Q: The target is an antibiotic biosynthesis monooxygenase from Micromonosporaceae, possibly just one domain: MAFIQIIEYQTDQPDAVQALADQMRSESEASGTAPRFTTLVRGKDRDKANSYVTIVEFPTYADAEASNDDPQVQAFAAAMQNLATAPPRFLNLDVIDRYPA
The starting design is a 71-residue minibinder: GFEFTEEQLERILEILEKEKDSPQYERGRRIVRKLLEAARKGEPVNPAAIYVVIMKFPDVWEYARELKKKQ

Co-folded model of the target and the binder:
Amino acid sequence: MAFIQIIEYQTDQPDAVQALADQMRSESEASGTAPRFTTLVRGKDRDKANSYVTIVEFPTYADAEASNDDPQVQAFAAAMQNLATAPPRFLNLDVIDRYPA
Amino acid sequence: GFEFTEEQLERILEILEKEKDSPQYERGRRIVRKLLEAARKGEPVNPAAIYVVIMKFPDVWEYARELKKKQ
């Protein structure tokens, strides 16, 4: 069963967060290792100042759990601790329907 | 470098016990216990591994933020 994690966070340093995201993608490409997620989307909330959302989909919940052991994921989390102004909020979803498929 | 002492890791574990109902509790507890065991044995630990826990647990996030203010 596919799994989606939604992560809402606040930051006053969105360019620094973008740089981290770019670095993580560059490191993944350089290593030749496919990411564990199938889709990752980052958005800025239109209605809340300084609020952003990451939507990440994994093939299964186990893939999401395993990603927490990846050094690059851990390094990203470490950097985000310094950039987020409040504790992030998480939604953890089993995908029950999708359109288009 | 290592940012958290053995005592601080023990405190994080105590804080996690208040969040047992969290879907991420079992994962977070396992990570912290593994880091704590390594620290007690004097073995190298990956300090970045704790931040996965910090990001997912608000009370742990607040504790880590307060520690950084004292630095």
How does it sit?

A: All structures and binding outcomes here are computed, not measured. The binder's helix 2 sets R27 against target E65 and D69. Helix 3 lays A48, Y51, V52 and M55 along the target helix bearing Q74, A77 and Q81, with K56 reaching target F90. Helix 4 rests W61 on the target loop around P87.

Q: Is the design with P23S, M55T and E62Y predicted to bind less or more avidly?

A: More avidly, and it becomes the parent. In helix 3, threonine keeps methionine's contact with target A77 but gives up M80 and P88. Y62 lies on target P87 as glutamate did, and S23 makes no lasting contact. No single mutation can take the credit.

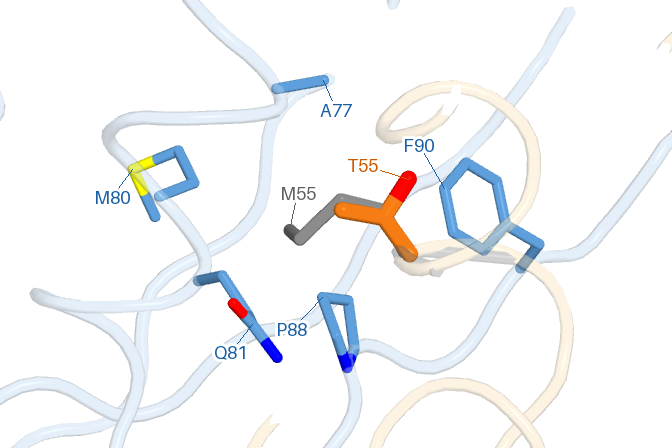
M55T near target A77, M80 and P88, with the old side chain gray, the new one orange and target residues blue. Throughout, dashed lines are the polar contacts of just the one model drawn; the description keeps to bonds found in a majority of the models.

Q: Weaker or stronger with A48E, Y51F and R65F?

A: Far weaker in the prediction, with no reliable placement. In the parent, A48 touches target Q74, Y51 covers A77, A78 and Q81, and the binder's R65 hydrogen-bonds to the target backbone. Any of these mutations could be responsible.

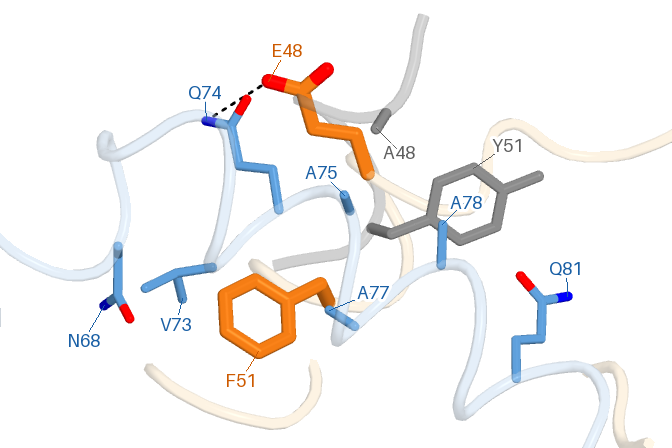
Y51F and A48E near target Q74, A77, A78 and Q81.

Q: Does R27L help, hurt or do neither?

A: It is predicted to help greatly, and this design becomes the parent. Arginine hydrogen-bonded to target Y61; leucine instead rests against target E65, while the binder's Q24 takes over the Y61 bond and reaches target N92. A compact nonpolar side chain may suit the carbon stem of E65 and leave Q24 room.

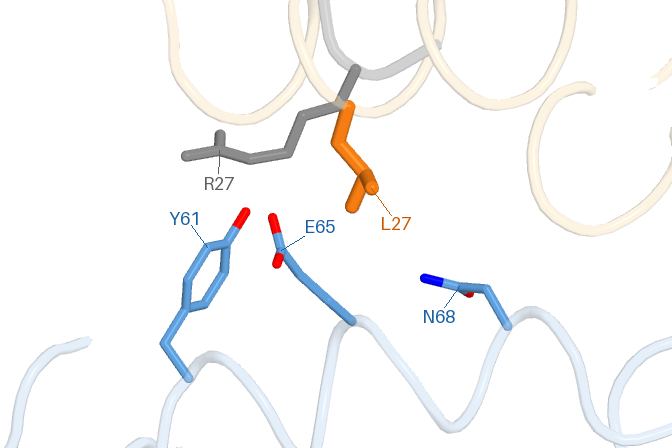
R27L near target Y61, E65 and N68.

Q: Is W61F a better, worse or equivalent binder?

A: Worse, as modelled. This helix 4 tryptophan spans target Q81, A84 and A86 through P88. Phenylalanine loses A84, suggesting that the smaller ring covers the loop less well.

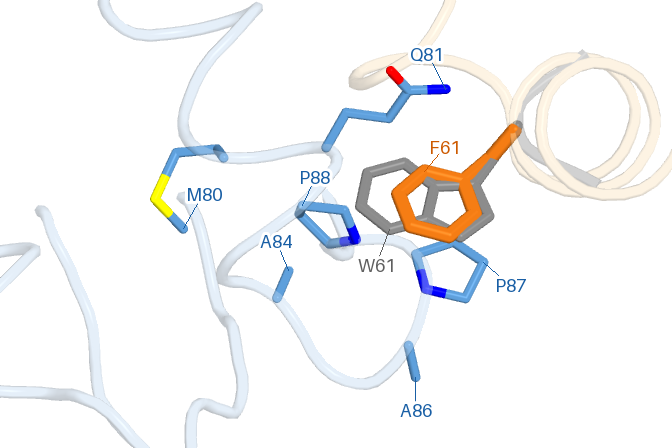
W61F near target Q81, A84 and P87.

Q: Do F2I, L27K and T55M raise, lower or preserve binding?

A: They lower predicted binding sharply. Position 2 stays off the interface, and M55 reaches more of the target. K27 bonds to target Y61 and pairs with E65, but the binder's Q24 and R30 lose those same partners, so the lysine may merely displace them.

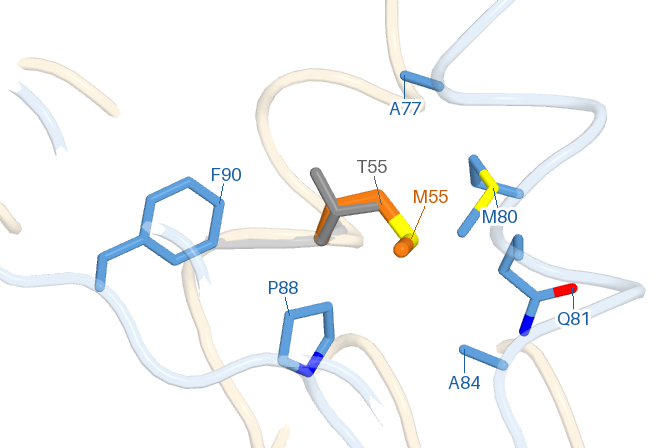
T55M near target A77, M80, Q81 and P88.

Q: Should K34E, T55M and K56N bind less or more avidly than the parent?

A: Far less avidly, by the prediction. In helix 2, K34 formed a salt bridge with target D69, where glutamate now brings a like charge. M55 spreads to target M80 and P88, and N56 still meets F90. Repulsion plausibly contributes, but is not isolated.

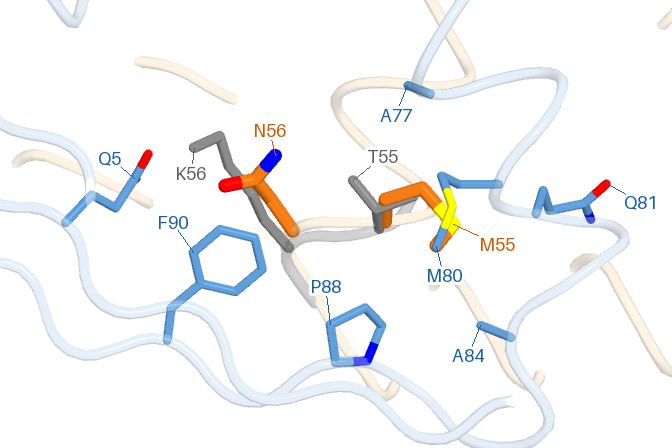
T55M and K56N near target M80, P88 and F90.

Q: Weaker or stronger with L27R, A48V and Y51F?

A: Much weaker, as computed, and no dependable arrangement emerges. This undoes the favorable leucine beside target E65 and alters two helix 3 residues facing the target's Q74 to Q81 stretch.

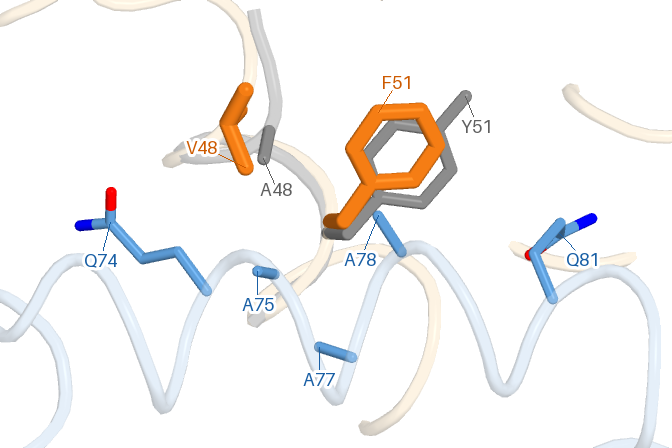
Y51F and A48V near target Q74, A77, A78 and Q81.

Q: How does Q24F rate?

A: About neutral in the prediction, so the parent stays. This helix 2 position trades its hydrogen bond with target Y61 for packing against F90, while keeping N92. The two may roughly offset.

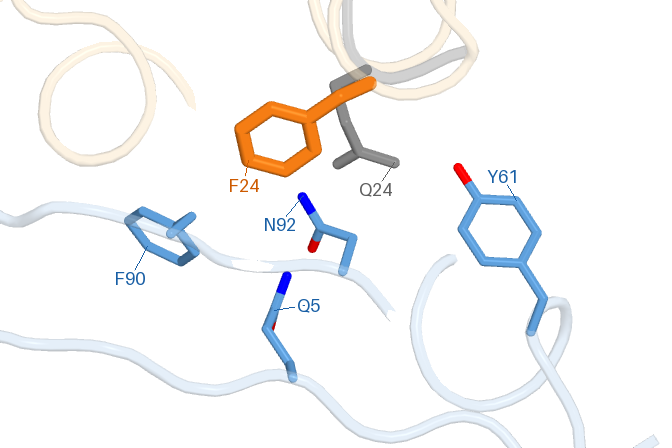
Q24F near target Y61, F90 and N92.

Q: Better, worse or equivalent with A48P?

A: A worse predicted binder. Proline still touches target Q74, but the binder's I31 and K34 lose target N68 and D69. Its rigid ring, early in helix 3, may shift how the binder sits.

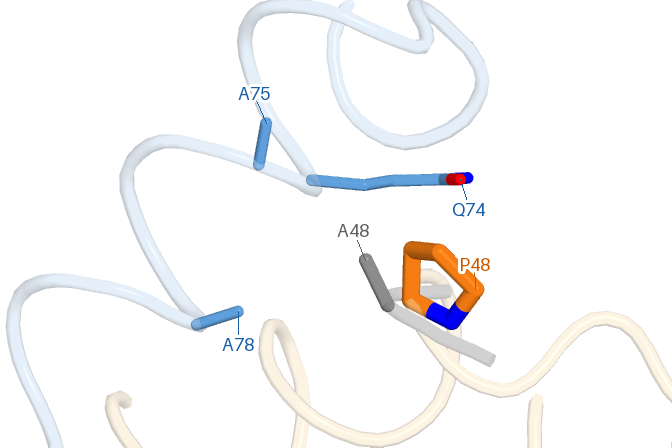
A48P near target Q74, A75 and A78.

Q: What do L27Q, R65Q and K68S do to binding?

A: They lower it greatly in the model. Q27 adds hydrogen bonds to target Y61 and N68, while Q24 loses Y61. In helix 4, position 65 gives up its bond to the backbone of target Q81, and position 68 was only marginally involved. New hydrogen bonds do not guarantee a gain.

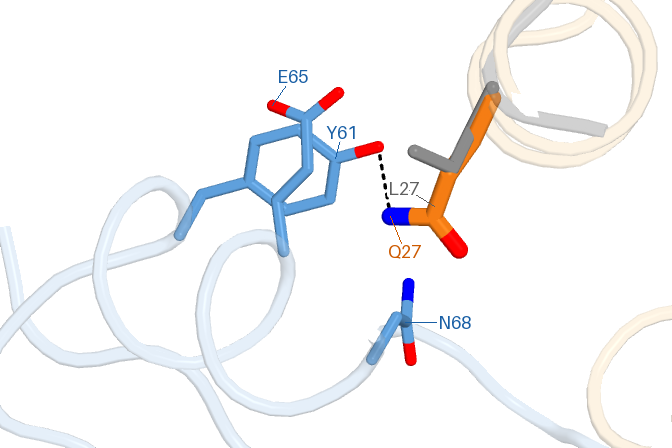
L27Q near target Y61, E65 and N68.

Q: Less or more avid with I31Q, Y51D and R65E?

A: Less avid, as predicted. Position 31 in helix 2 nearly lets go of target N68, and position 65 loses target Q81. D51 keeps target A77 and A78 and hydrogen-bonds to Q81, though a small charged group is probably poor cover for alanines.

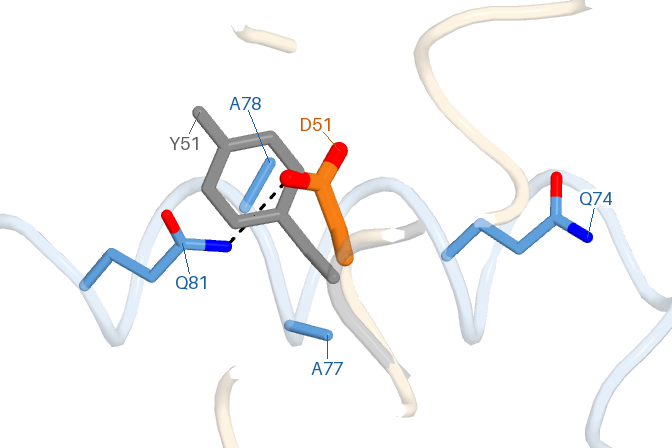
Y51D near target A77, A78 and Q81.

Q: Weaker or stronger with A49H, K56H and W61Q?

A: Predicted to be far weaker, without a trustworthy binding position. The parent's residues meet target Q74, F90 and the P87 loop, respectively. Removing the tryptophan ring is a likely cost, given W61F, but the others may matter too.

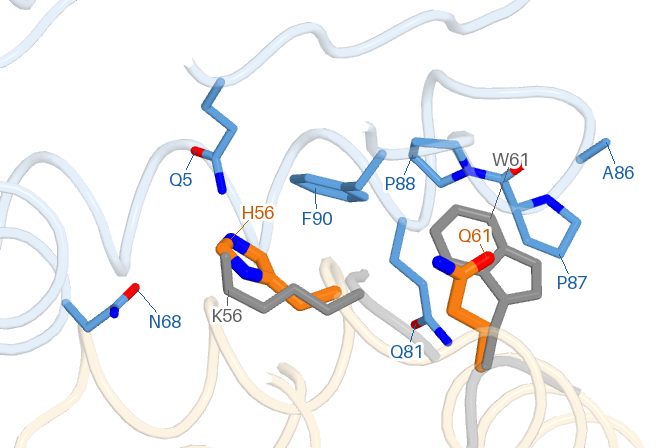
W61Q and K56H, laid onto the parent's pose, near target Q81, P87 and F90.

Q: Does T55M alone help, hurt or do neither?

A: It hurts predicted binding. Methionine extends beyond target A77 to M80, P88 and F90, yet the binder's I31 and K34 lose target N68 and D69. Bulk here may nudge helix 2 away.

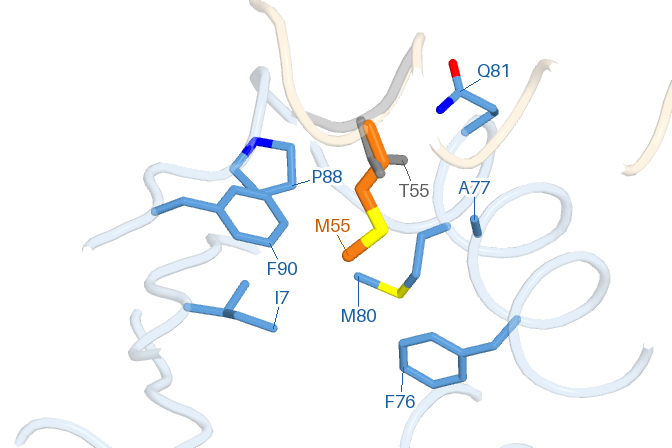
T55M near target A77, M80, P88 and F90.

Q: Better, worse or equivalent with Q24D, V45I and T55F?

A: Far worse, as modelled. D24 bonds to target N92 instead of Y61, and loop position 45 stays clear of the target. F55 reaches as far as target I7, while the binder's I31, K34 and A48 lose their contacts. That fits crowding at 55, without proving it.

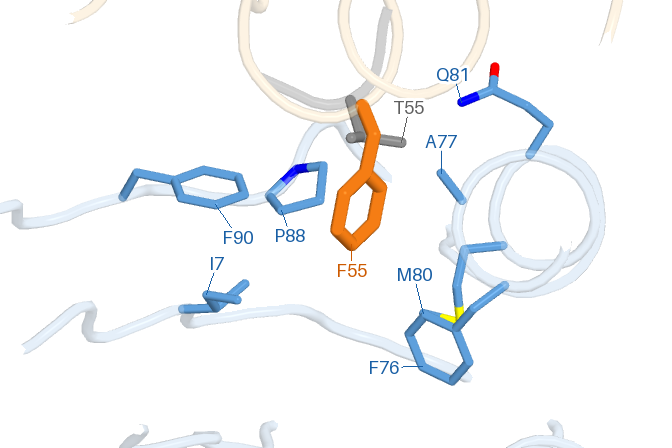
T55F near target I7, A77, M80 and F90.

Q: Do Q24F, R30K and Y62E raise, lower or preserve binding?

A: Predicted binding falls steeply. F24 again lies on target F90 and N92, K30 fails to keep arginine's salt bridge with target E65, and E62 only grazes target P87. Since Q24F alone was neutral, suspicion falls on the other two.

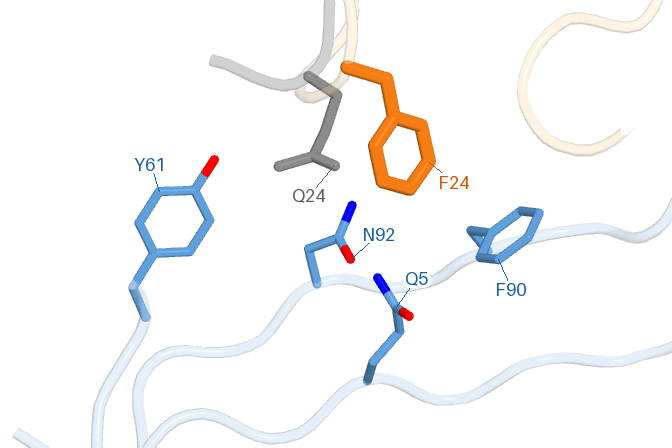
Q24F near target Y61, F90 and N92.

Q: Is K56N alone expected to bind less or more avidly?

A: Far less avidly, in the model. Both side chains touch target F90, though the binder's Q24 and A48 lose their packing on target N92 and Q74. Lysine's long chain may suit the ring better, but the contacts hardly explain so large a drop.

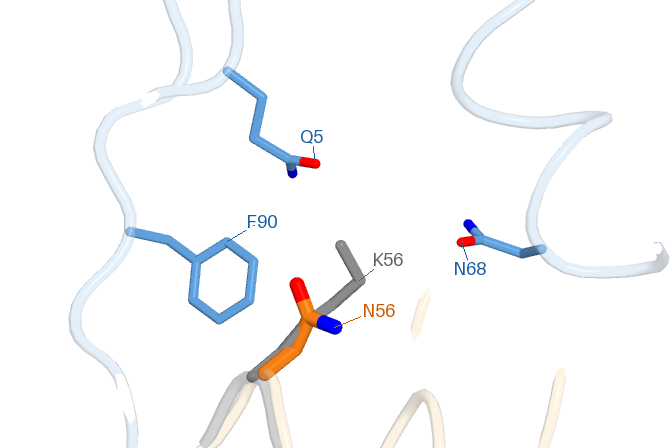
K56N near target Q5, N68 and F90.

Q: Weaker or stronger with Y51F alone?

A: Weaker, as computed. The ring still covers target A77, A78 and Q81, while the binder's K34 loses target D69. The contacts do not show why the hydroxyl matters.

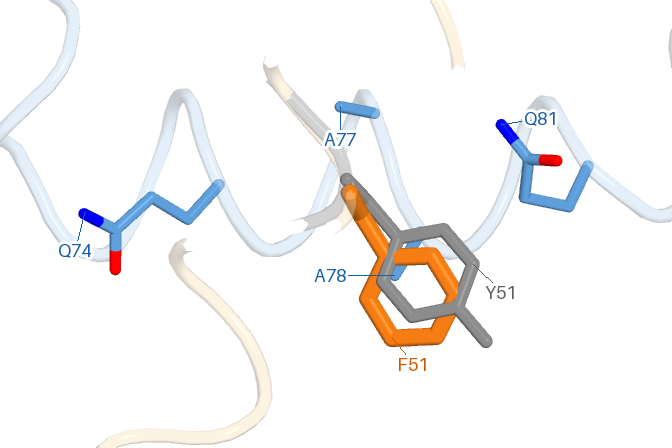
Y51F near target A77, A78 and Q81.

Q: Which design is best overall?

A: The one carrying P23S, R27L, M55T and E62Y, with a confidently modelled interface and far better predicted binding than the start: GFEFTEEQLERILEILEKEKDSSQYELGRRIVRKLLEAARKGEPVNPAAIYVVITKFPDVWYYARELKKKQ

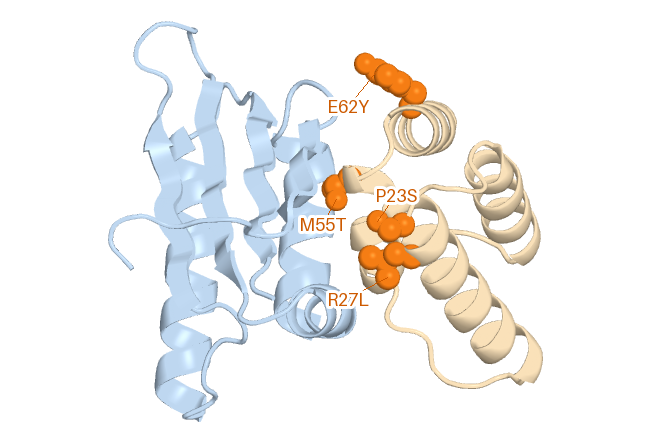
The final complex, with the target pale blue, the binder pale orange and side chains that differ from the start as orange spheres.

Q: What does this target want from a binder?

A: The predictions favor leucine at binder position 27 against target E65, small threonine at 55 on A77, and lysine at 56 on F90. They favor tyrosine at 51 and alanine at 48 along the target's Q74 to Q81 helix, and tryptophan at 61 across its P87 loop. Position 24 accepts glutamine or phenylalanine.

Less certainly, since they changed only in combination, they support keeping the binder's R30 and K34 opposite target E65 and D69, its I31 on N68, its Y62 on P87 and its R65 by the Q81 backbone.

They disfavor bulk at 55, proline at 48, asparagine at 56, phenylalanine at 51 or 61, and arginine, probably also other polar residues, at 27. Extra contacts at one position often come with losses elsewhere.